The target is a TusA-related sulfurtransferase from Vibrio: MTEIQLDLVHERCPMSLLVVKRAFKQLTLNQLLSVRLADKSSVSDILQYLSKQNAQVDCLEERETTLIKIRKQDN

The starting binder is an antibody Fv: VH: QVQLVQSGAEVKKPGASVKVSCKGSGYISSSDLSHWVRQAPGQRLEWIGEIDLGNGNTKYNQKFKGRVTLTVDISASTAYMELSSLRSEDTAVYYCARANIGGPPLGAPTIWGQGTLVTVSS VL: DVVMTQSPLSLPVTPGEPASISCRSSQSLLEDQGYNFLNWYLQKPGQSPQLLIYGASKRFSGVPDRFSGSGSGTDFTLKISRVEAEDVGVYYCMQDDEPPYTFGQGTKVEIK

Backbone model:
């Protein structure tokens, strides 16, 4: 099962959130989604969205970017 | 940049099956989708379904339930649509179209194959 | 299914004049962040569809600026500010909000 990898370093909300929402809906159970972002408000909005979903979420800070790793879970 | 080339026209009898191929010229990313859309003579475009090129997951228009199967061969960069139990009303041009969910335009089909005419006649 | 209704279905135009095509959806295509899942396609004679507008109002790469889209929710409009001969064909609106994704009936634009 292939991990979906999104590079959103050059995107900002609302587009970055829209991309993540659409991609999350396409995931199969236990499929991984990784998202790289530079915009801190985008990170905040995306984490808030994901907190309302059935997903395991890990957030990793790197130099000037944030990597969010998401695994879709069942209810 | 990506070009989609579909297999050639088919003439089939009612009750037969047809399998249309759609070969892409470029790299398949994990966020790519392939849509399938048909157009009967003089009719509007009709969405058949989509296949996620990264994970093989499918969504089908329920109108075609049980008759359509979408598959992908990632190593060949080729998507397939198979339609079984053909009827005369299935006569149409069948299109594949590529989309990407990793940015704008958010999964809207952007690159279309040339179309494959499938004619179903007795 | 979301029903997409276009008007007019036939639109004869004089080159250099504006054209306007309406599309209505049976339910709202507007999502919480203000994006509309409404796309416009042109199918030129003998060709595959090509994307013109996505998100109701955003021109796709390479599309001339004489094409513009507007509207939100259930009512959408495609405008061509000055029709050229190469613009002839059938225009379709499409919703990609809720599967099955659906198209309008098409508007045939032709030179009179």
């Amino acid at each position: 099962m292939t991990e979906i990898q999104l590079d959103l370093v050059h995107e900002r909300c609302p587009m970055s959130l829209l991309v993540v929402k659409r991609a999350f809906k396409q995931l199969t159970l236990n499929q991984l989604l990784s998202v790289r972002l530079a915009d801190k408000s985008s990170v905040s909005d995306i984490l808030q969205y994901l907190s309302k979903q059935n997903a395991q979420v890990d957030c990793l800070e790197e130099r000037e970017t944030t990597l969010i790793k998401i695994r879709k879970q069942d209810n | 940049q990506v070009q989609l080339v579909q297999s050639g026209a088919e003439v089939k009898k009612p009750g037969a099956s047809v399998k249309v191929s759609c070969k892409g010229s470029g790299y398949i990313s994990s966020s790519d989708l392939s849509h399938w859309v048909r157009q009967a003579p003089g009719q509007r475009l009709e969405w058949i379904g989509e296949i996620d090129l990264g994970n093989g997951n499918t969504k089908y228009n329920q109108k075609f339930k049980g008759r359509v199967t979408l598959t992908v061969d990632i190593s060949a960069s080729t998507a397939y649509m198979e339609l079984s139990s053909l009827r005369s009303e299935d006569t149409a041009v069948y299109y594949c179209a590529r989309a990407n969910i990793g940015g704008p335009p958010l999964g809207a089909p952007t690159i279309w194959g040339q179309g494959t005419l499938v004619t179903v006649s007795s | 299914d979301v029903v997409m209704t276009q008007s007019p279905l036939s639109l004869p135009v004089t080159p250099g004049e504006p054209a306007s095509i309406s599309c209505r959806s049976s339910q709202s295509l507007l999502e919480d962040q203000g994006y509309n899942f409404l796309n416009w396609y042109l199918q030129k004679p003998g060709q595959s569809p090509q994307l013109l507008i996505y998100g109701a109002s955003k021109r796709f790469s390479g599309v001339p600026d004489r094409f513009s889209g507007s509207g939100s929710g259930t009512d959408f409009t495609l405008k061509i500010s000055r029709v050229e001969a190469e613009d002839v064909g059938v225009y379709y609106c499409m919703q990609d909000d809720e599967p099955p994704y659906t198209f309008g009936q098409g508007t045939k634009v032709e030179i009179k």

The site combines the target's N-terminal segment, including the strand around I4, with a helix presenting hydrophobic M15, L18 and V19 beside polar K21, R22 and Q26. Heavy-chain loops meet the strand and nearby Q31, while CDR-H3 and the light chain cover the helix.

Binder residues carry H: or L: for the heavy or light chain and are numbered sequentially along each; target residues have no prefix. Each candidate alters the template, the best design so far. All structures and outcomes here are computed predictions, not assay results.

## Candidate 1: H:P104G

H:P104G yields a binder predicted to grip the target less firmly than the template. In CDR-H3, the proline rests against M15; with glycine, the complex cannot be modelled reliably. Proline restricts the backbone whereas glycine frees it, so the change may cost both a hydrophobic contact and the loop's shape.

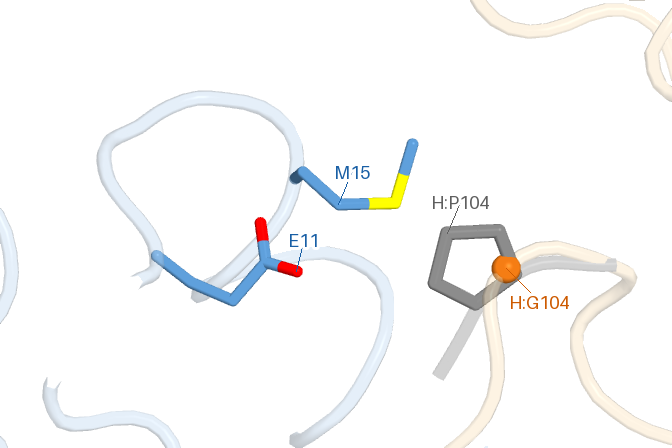
H:P104G near target E11 and M15, with the old side chain gray, the new one orange and target residues blue. Here and below, any dashes link polar atoms that lie close in one sampled model; a bond that most other predictions lack is treated as absent in the text.

## Candidate 2: L:K58R

The prediction for L:K58R is an improvement. The CDR-L2 lysine has no stable contact, whereas arginine, equally charged but with a broader tip, lies against M15. That contact may help, although H:N57 loses its contact with T28, and L:F37 and the L:D96 backbone lose theirs with R22. This candidate becomes the template.

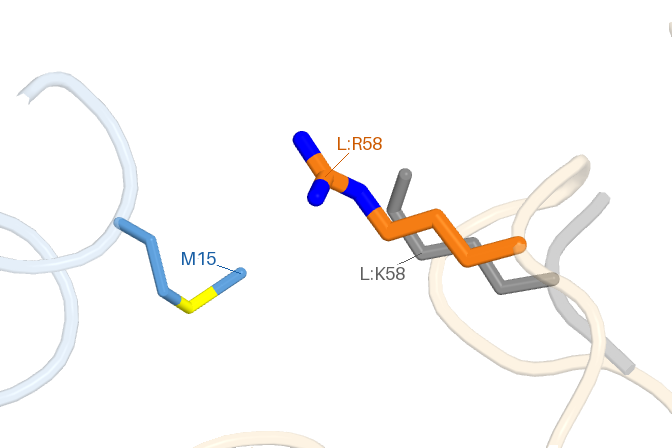
L:K58R beside target M15.

## Candidate 3: H:S30K

Predicted binding after H:S30K is far worse than the template's. The CDR-H1 serine hydrogen-bonds to the backbone of E3, while lysine finds no lasting partner. L:F37 and L:D96 regain contacts with R22 without making up the difference. A long, charged side chain probably fits poorly so close to the strand.

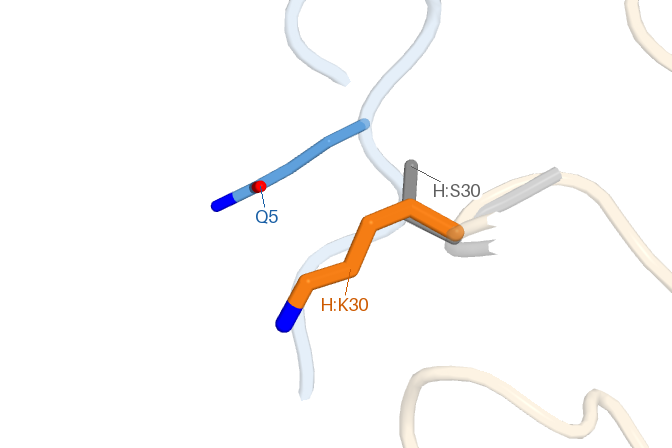
H:S30K near target Q5, with the old binder overlaid on the new pose.

## Candidate 4: H:N55F

From what the model says, H:N55F likely enhances binding. In CDR-H2, asparagine hydrogen-bonds to Q31 and the backbone of Q26. Phenylalanine instead nestles against T2, E3, I4, L27, Q31 and L32, while H:N57 takes over those hydrogen bonds. The ring thus appears to add packing at little polar cost. The change is carried forward.

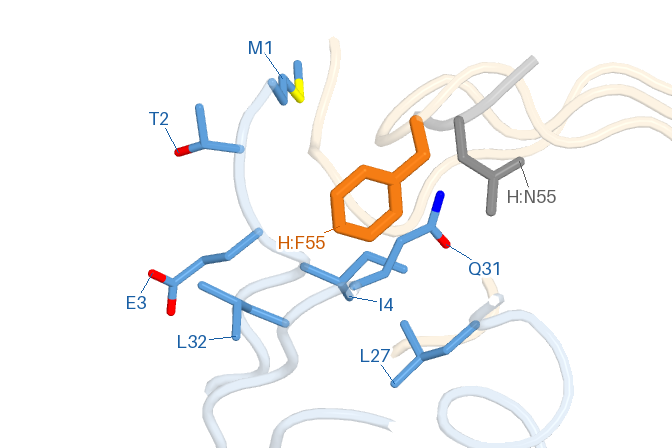
H:N55F among target M1 to I4, L27, Q31 and L32.

## Candidate 5: H:S31M

If H:S31M is made, binding is expected to be poorer. This CDR-H1 serine only grazes I4 and L6, and methionine packs against both. Contacts also appear with M1 and K21 elsewhere, but H:S30 loses a hydrogen bond to the Q5 backbone. That bond may be worth more than the added packing.

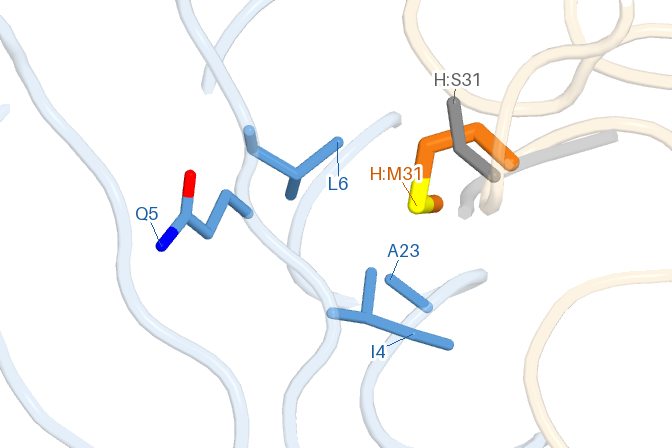
H:S31M with target I4, Q5, L6 and A23.

## Candidate 6: H:D52L

H:D52L gives a binder modelled to hold the target more firmly than the template does. The CDR-H2 aspartate merely brushes Q26; leucine settles against I4, and H:F55 shifts from L27 and Q31 toward M1. A nonpolar side chain plausibly suits I4 better than a charge that is costly to bury. The template now includes this change.

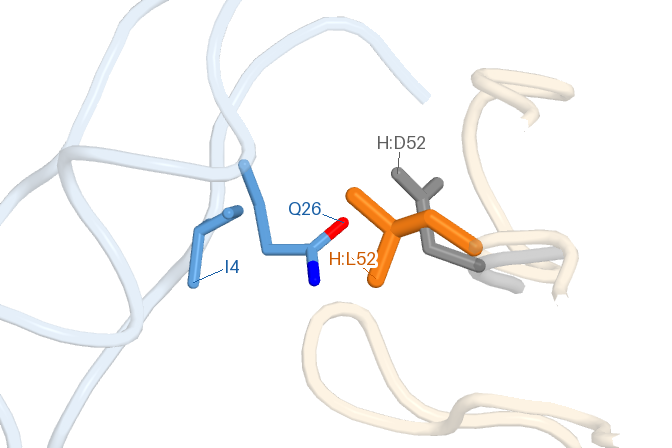
H:D52L with target I4 and Q26.

## Candidate 7: H:F55N

The computed verdict on the reversion H:F55N is a setback. Packing along M1 to I4 gives way to contact and a hydrogen bond with Q31, and the H:G54 backbone switches from M1 to T2. The ring's broad coverage seems to matter even with H:L52 present, so phenylalanine stays.

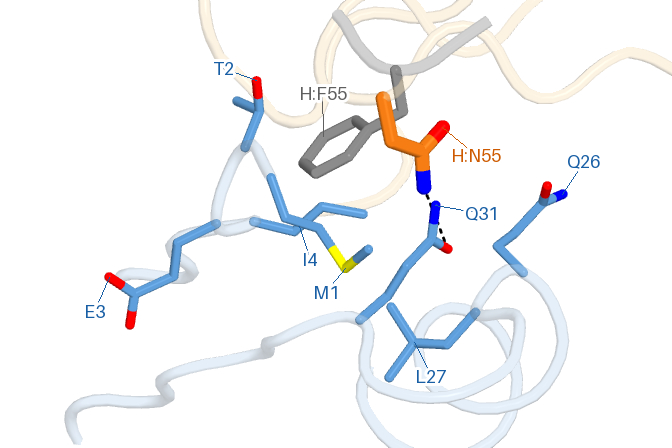
H:F55N among target M1 to I4, Q26, L27 and Q31.

## Candidate 8: L:R58L

Modelled binding after L:R58L is on par with the template's. By now arginine only skims M15, and leucine makes no persistent contact. Whatever arginine contributed earlier, its charge appears dispensable in this setting. With no gain, the template keeps it.

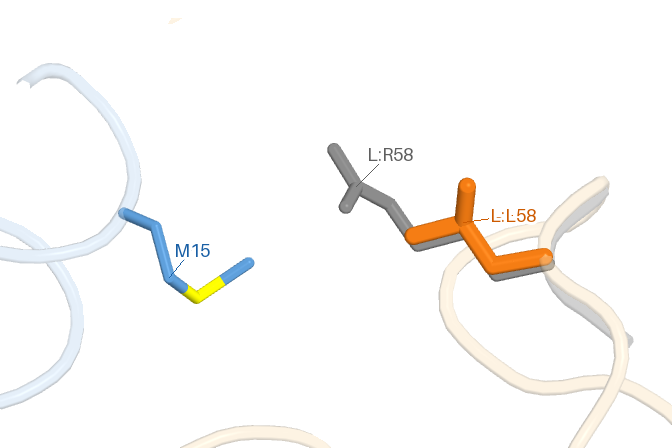
L:R58L near target M15.

## Candidate 9: L:D97W

According to the model, L:D97W likely has little effect on binding. The CDR-L3 aspartate hardly reaches R22, and tryptophan does not settle on the target. A large ring probably offers nothing without a surface to cover, and the change is left out.

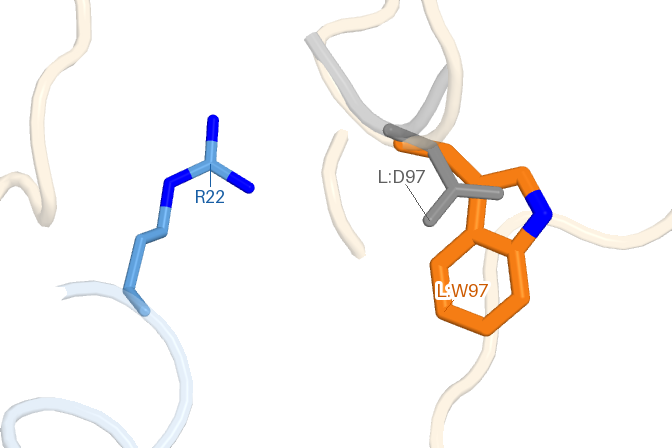
L:D97W near target R22.

## Candidate 10: H:G54R

With H:G54R, binding is expected to be much poorer. This CDR-H2 glycine forms a backbone-to-backbone hydrogen bond with M1, which arginine loses without gaining a stable contact. A side chain may obstruct the close approach or disfavor a loop shape that glycine adopts easily.

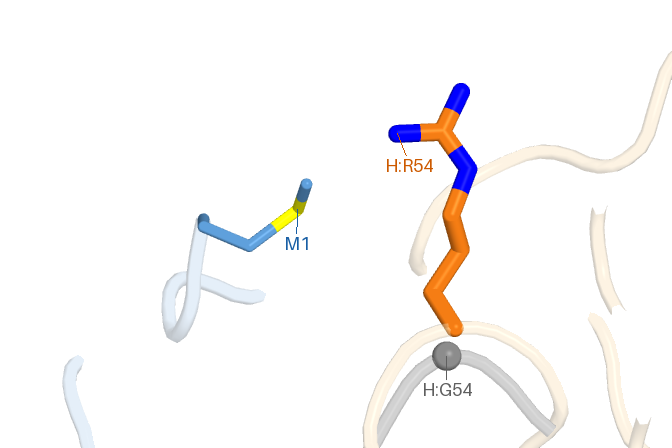
H:G54R near target M1.

## Candidate 11: L:Y101Q

L:Y101Q yields a binder predicted to grip about as firmly as the template. The CDR-L3 tyrosine sits at the fringe of R22, and glutamine has no regular partner. The salt bridge from L:D96 to R22 also disappears, suggesting that it is not essential. Tyrosine is retained.

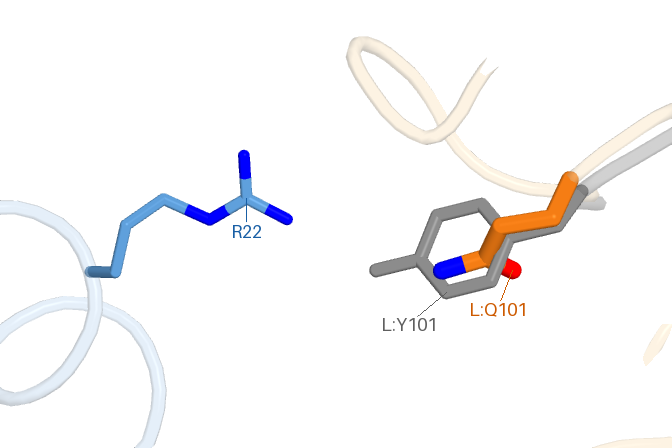
L:Y101Q near target R22.

## Candidate 12: H:S30V

For H:S30V, the prediction is a setback. Serine touches I4 and hydrogen-bonds to the Q5 backbone; valine contacts T2 and I4 but lacks a hydroxyl. H:G54 and H:F55 also lose hold of M1. Together with the lysine result, this suggests a need for a small hydrogen-bonding residue.

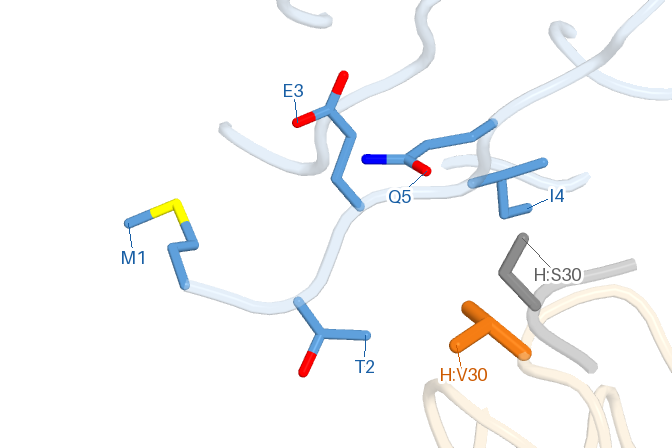
H:S30V along target M1 to Q5.

## Candidate 13: L:F37L

Computed binding after L:F37L roughly matches the template's. The CDR-L1 ring leans on R22, which leucine scarcely reaches. H:L106 loses its hydrogen bond to R22 and L:Q33 leaves L18, but L:D32 pairs with K21 and L:Y35 meets M15. These shifts may cancel out, and the template is unchanged.

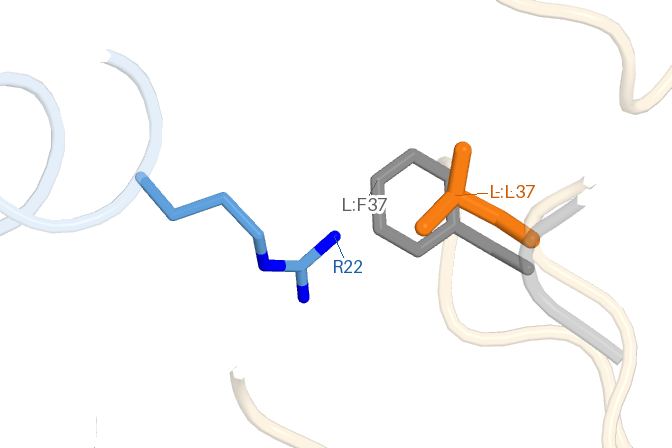
L:F37L beside target R22.

## Candidate 14: H:G54K

The model indicates that H:G54K likely diminishes binding sharply. Like arginine, lysine forfeits the backbone bond to M1 and secures nothing in return. Packing of H:F55 on M1 and L:Q33 on L18 goes too. Both replacements are long and positive, so the effects of bulk, charge and backbone shape cannot be separated.

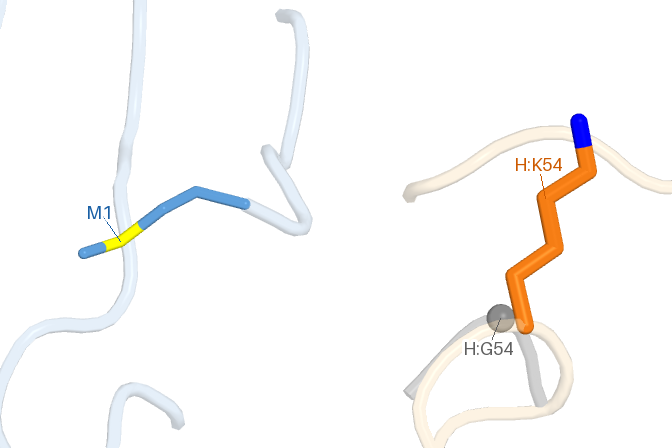
H:G54K near target M1.

## Candidate 15: H:N57D

If H:N57D is made, predicted binding is far poorer. The CDR-H2 asparagine hydrogen-bonds to Q31 and the Q26 backbone, whereas aspartate only brushes T28 and Q31. Though similar in size, aspartate is charged and lacks the amide's hydrogen-bond donor, which probably explains the loss.

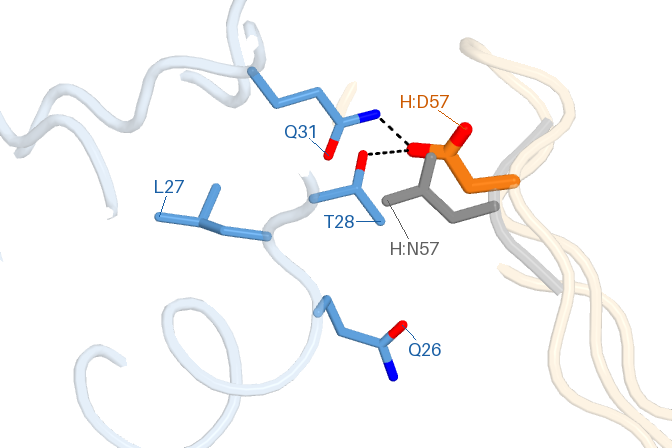
H:N57D with target Q26, L27, T28 and Q31.

## Candidate 16: H:N57H

H:N57H produces a binder expected to grip far less firmly than the template. Histidine rests on T28, but the hydrogen bonds to Q26 and Q31 vanish. Since histidine can also donate a hydrogen bond, the position seems to require asparagine's geometry as well as its chemistry.

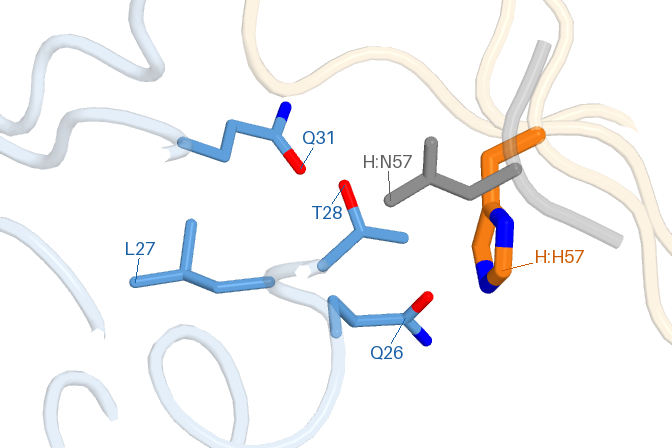
H:N57H with target Q26, L27, T28 and Q31.

## What the target favors

The best design overall carries L:K58R, H:N55F and H:D52L: VH: QVQLVQSGAEVKKPGASVKVSCKGSGYISSSDLSHWVRQAPGQRLEWIGEILLGFGNTKYNQKFKGRVTLTVDISASTAYMELSSLRSEDTAVYYCARANIGGPPLGAPTIWGQGTLVTVSS VL: DVVMTQSPLSLPVTPGEPASISCRSSQSLLEDQGYNFLNWYLQKPGQSPQLLIYGASRRFSGVPDRFSGSGSGTDFTLKISRVEAEDVGVYYCMQDDEPPYTFGQGTKVEIK

It is predicted to bind far better than the starting Fv, and its interface is modelled with confidence.

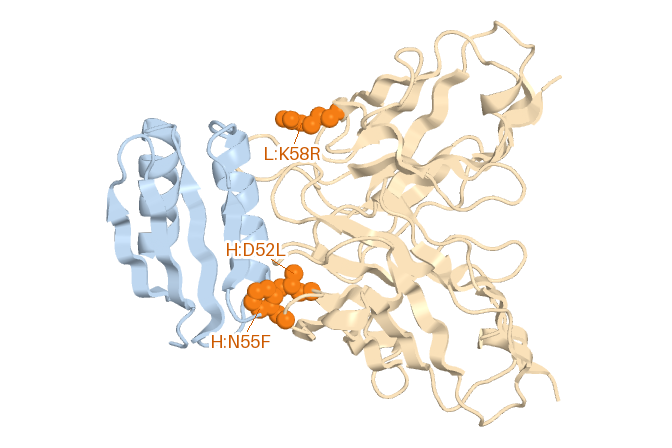
The final complex, with the target pale blue, the binder pale orange and side chains that differ from the start as orange spheres.

The predictions favor nonpolar packing on the target's N-terminal segment, with aromatic H:F55 across M1 to I4 and aliphatic H:L52 against I4. Around these, they favor compact residues making precise hydrogen bonds: H:S30 to the strand backbone, H:G54 to M1, and H:N57 to Q26 and Q31.

On the helix, they favor keeping H:P104 against M15. H:E50, H:I101, H:L106 and the CDR-L1 residues around L18 also form the modelled interface, though no candidate tests them directly. Light-chain positions 37, 58, 97 and 101 appear more forgiving.

The predictions argue against long, positive side chains at heavy-chain positions 30 and 54, methionine at 31 and glycine at 104. More generally, they disfavor adding packing at the expense of a hydrogen bond to the target's backbone, unless a neighbor takes that bond over.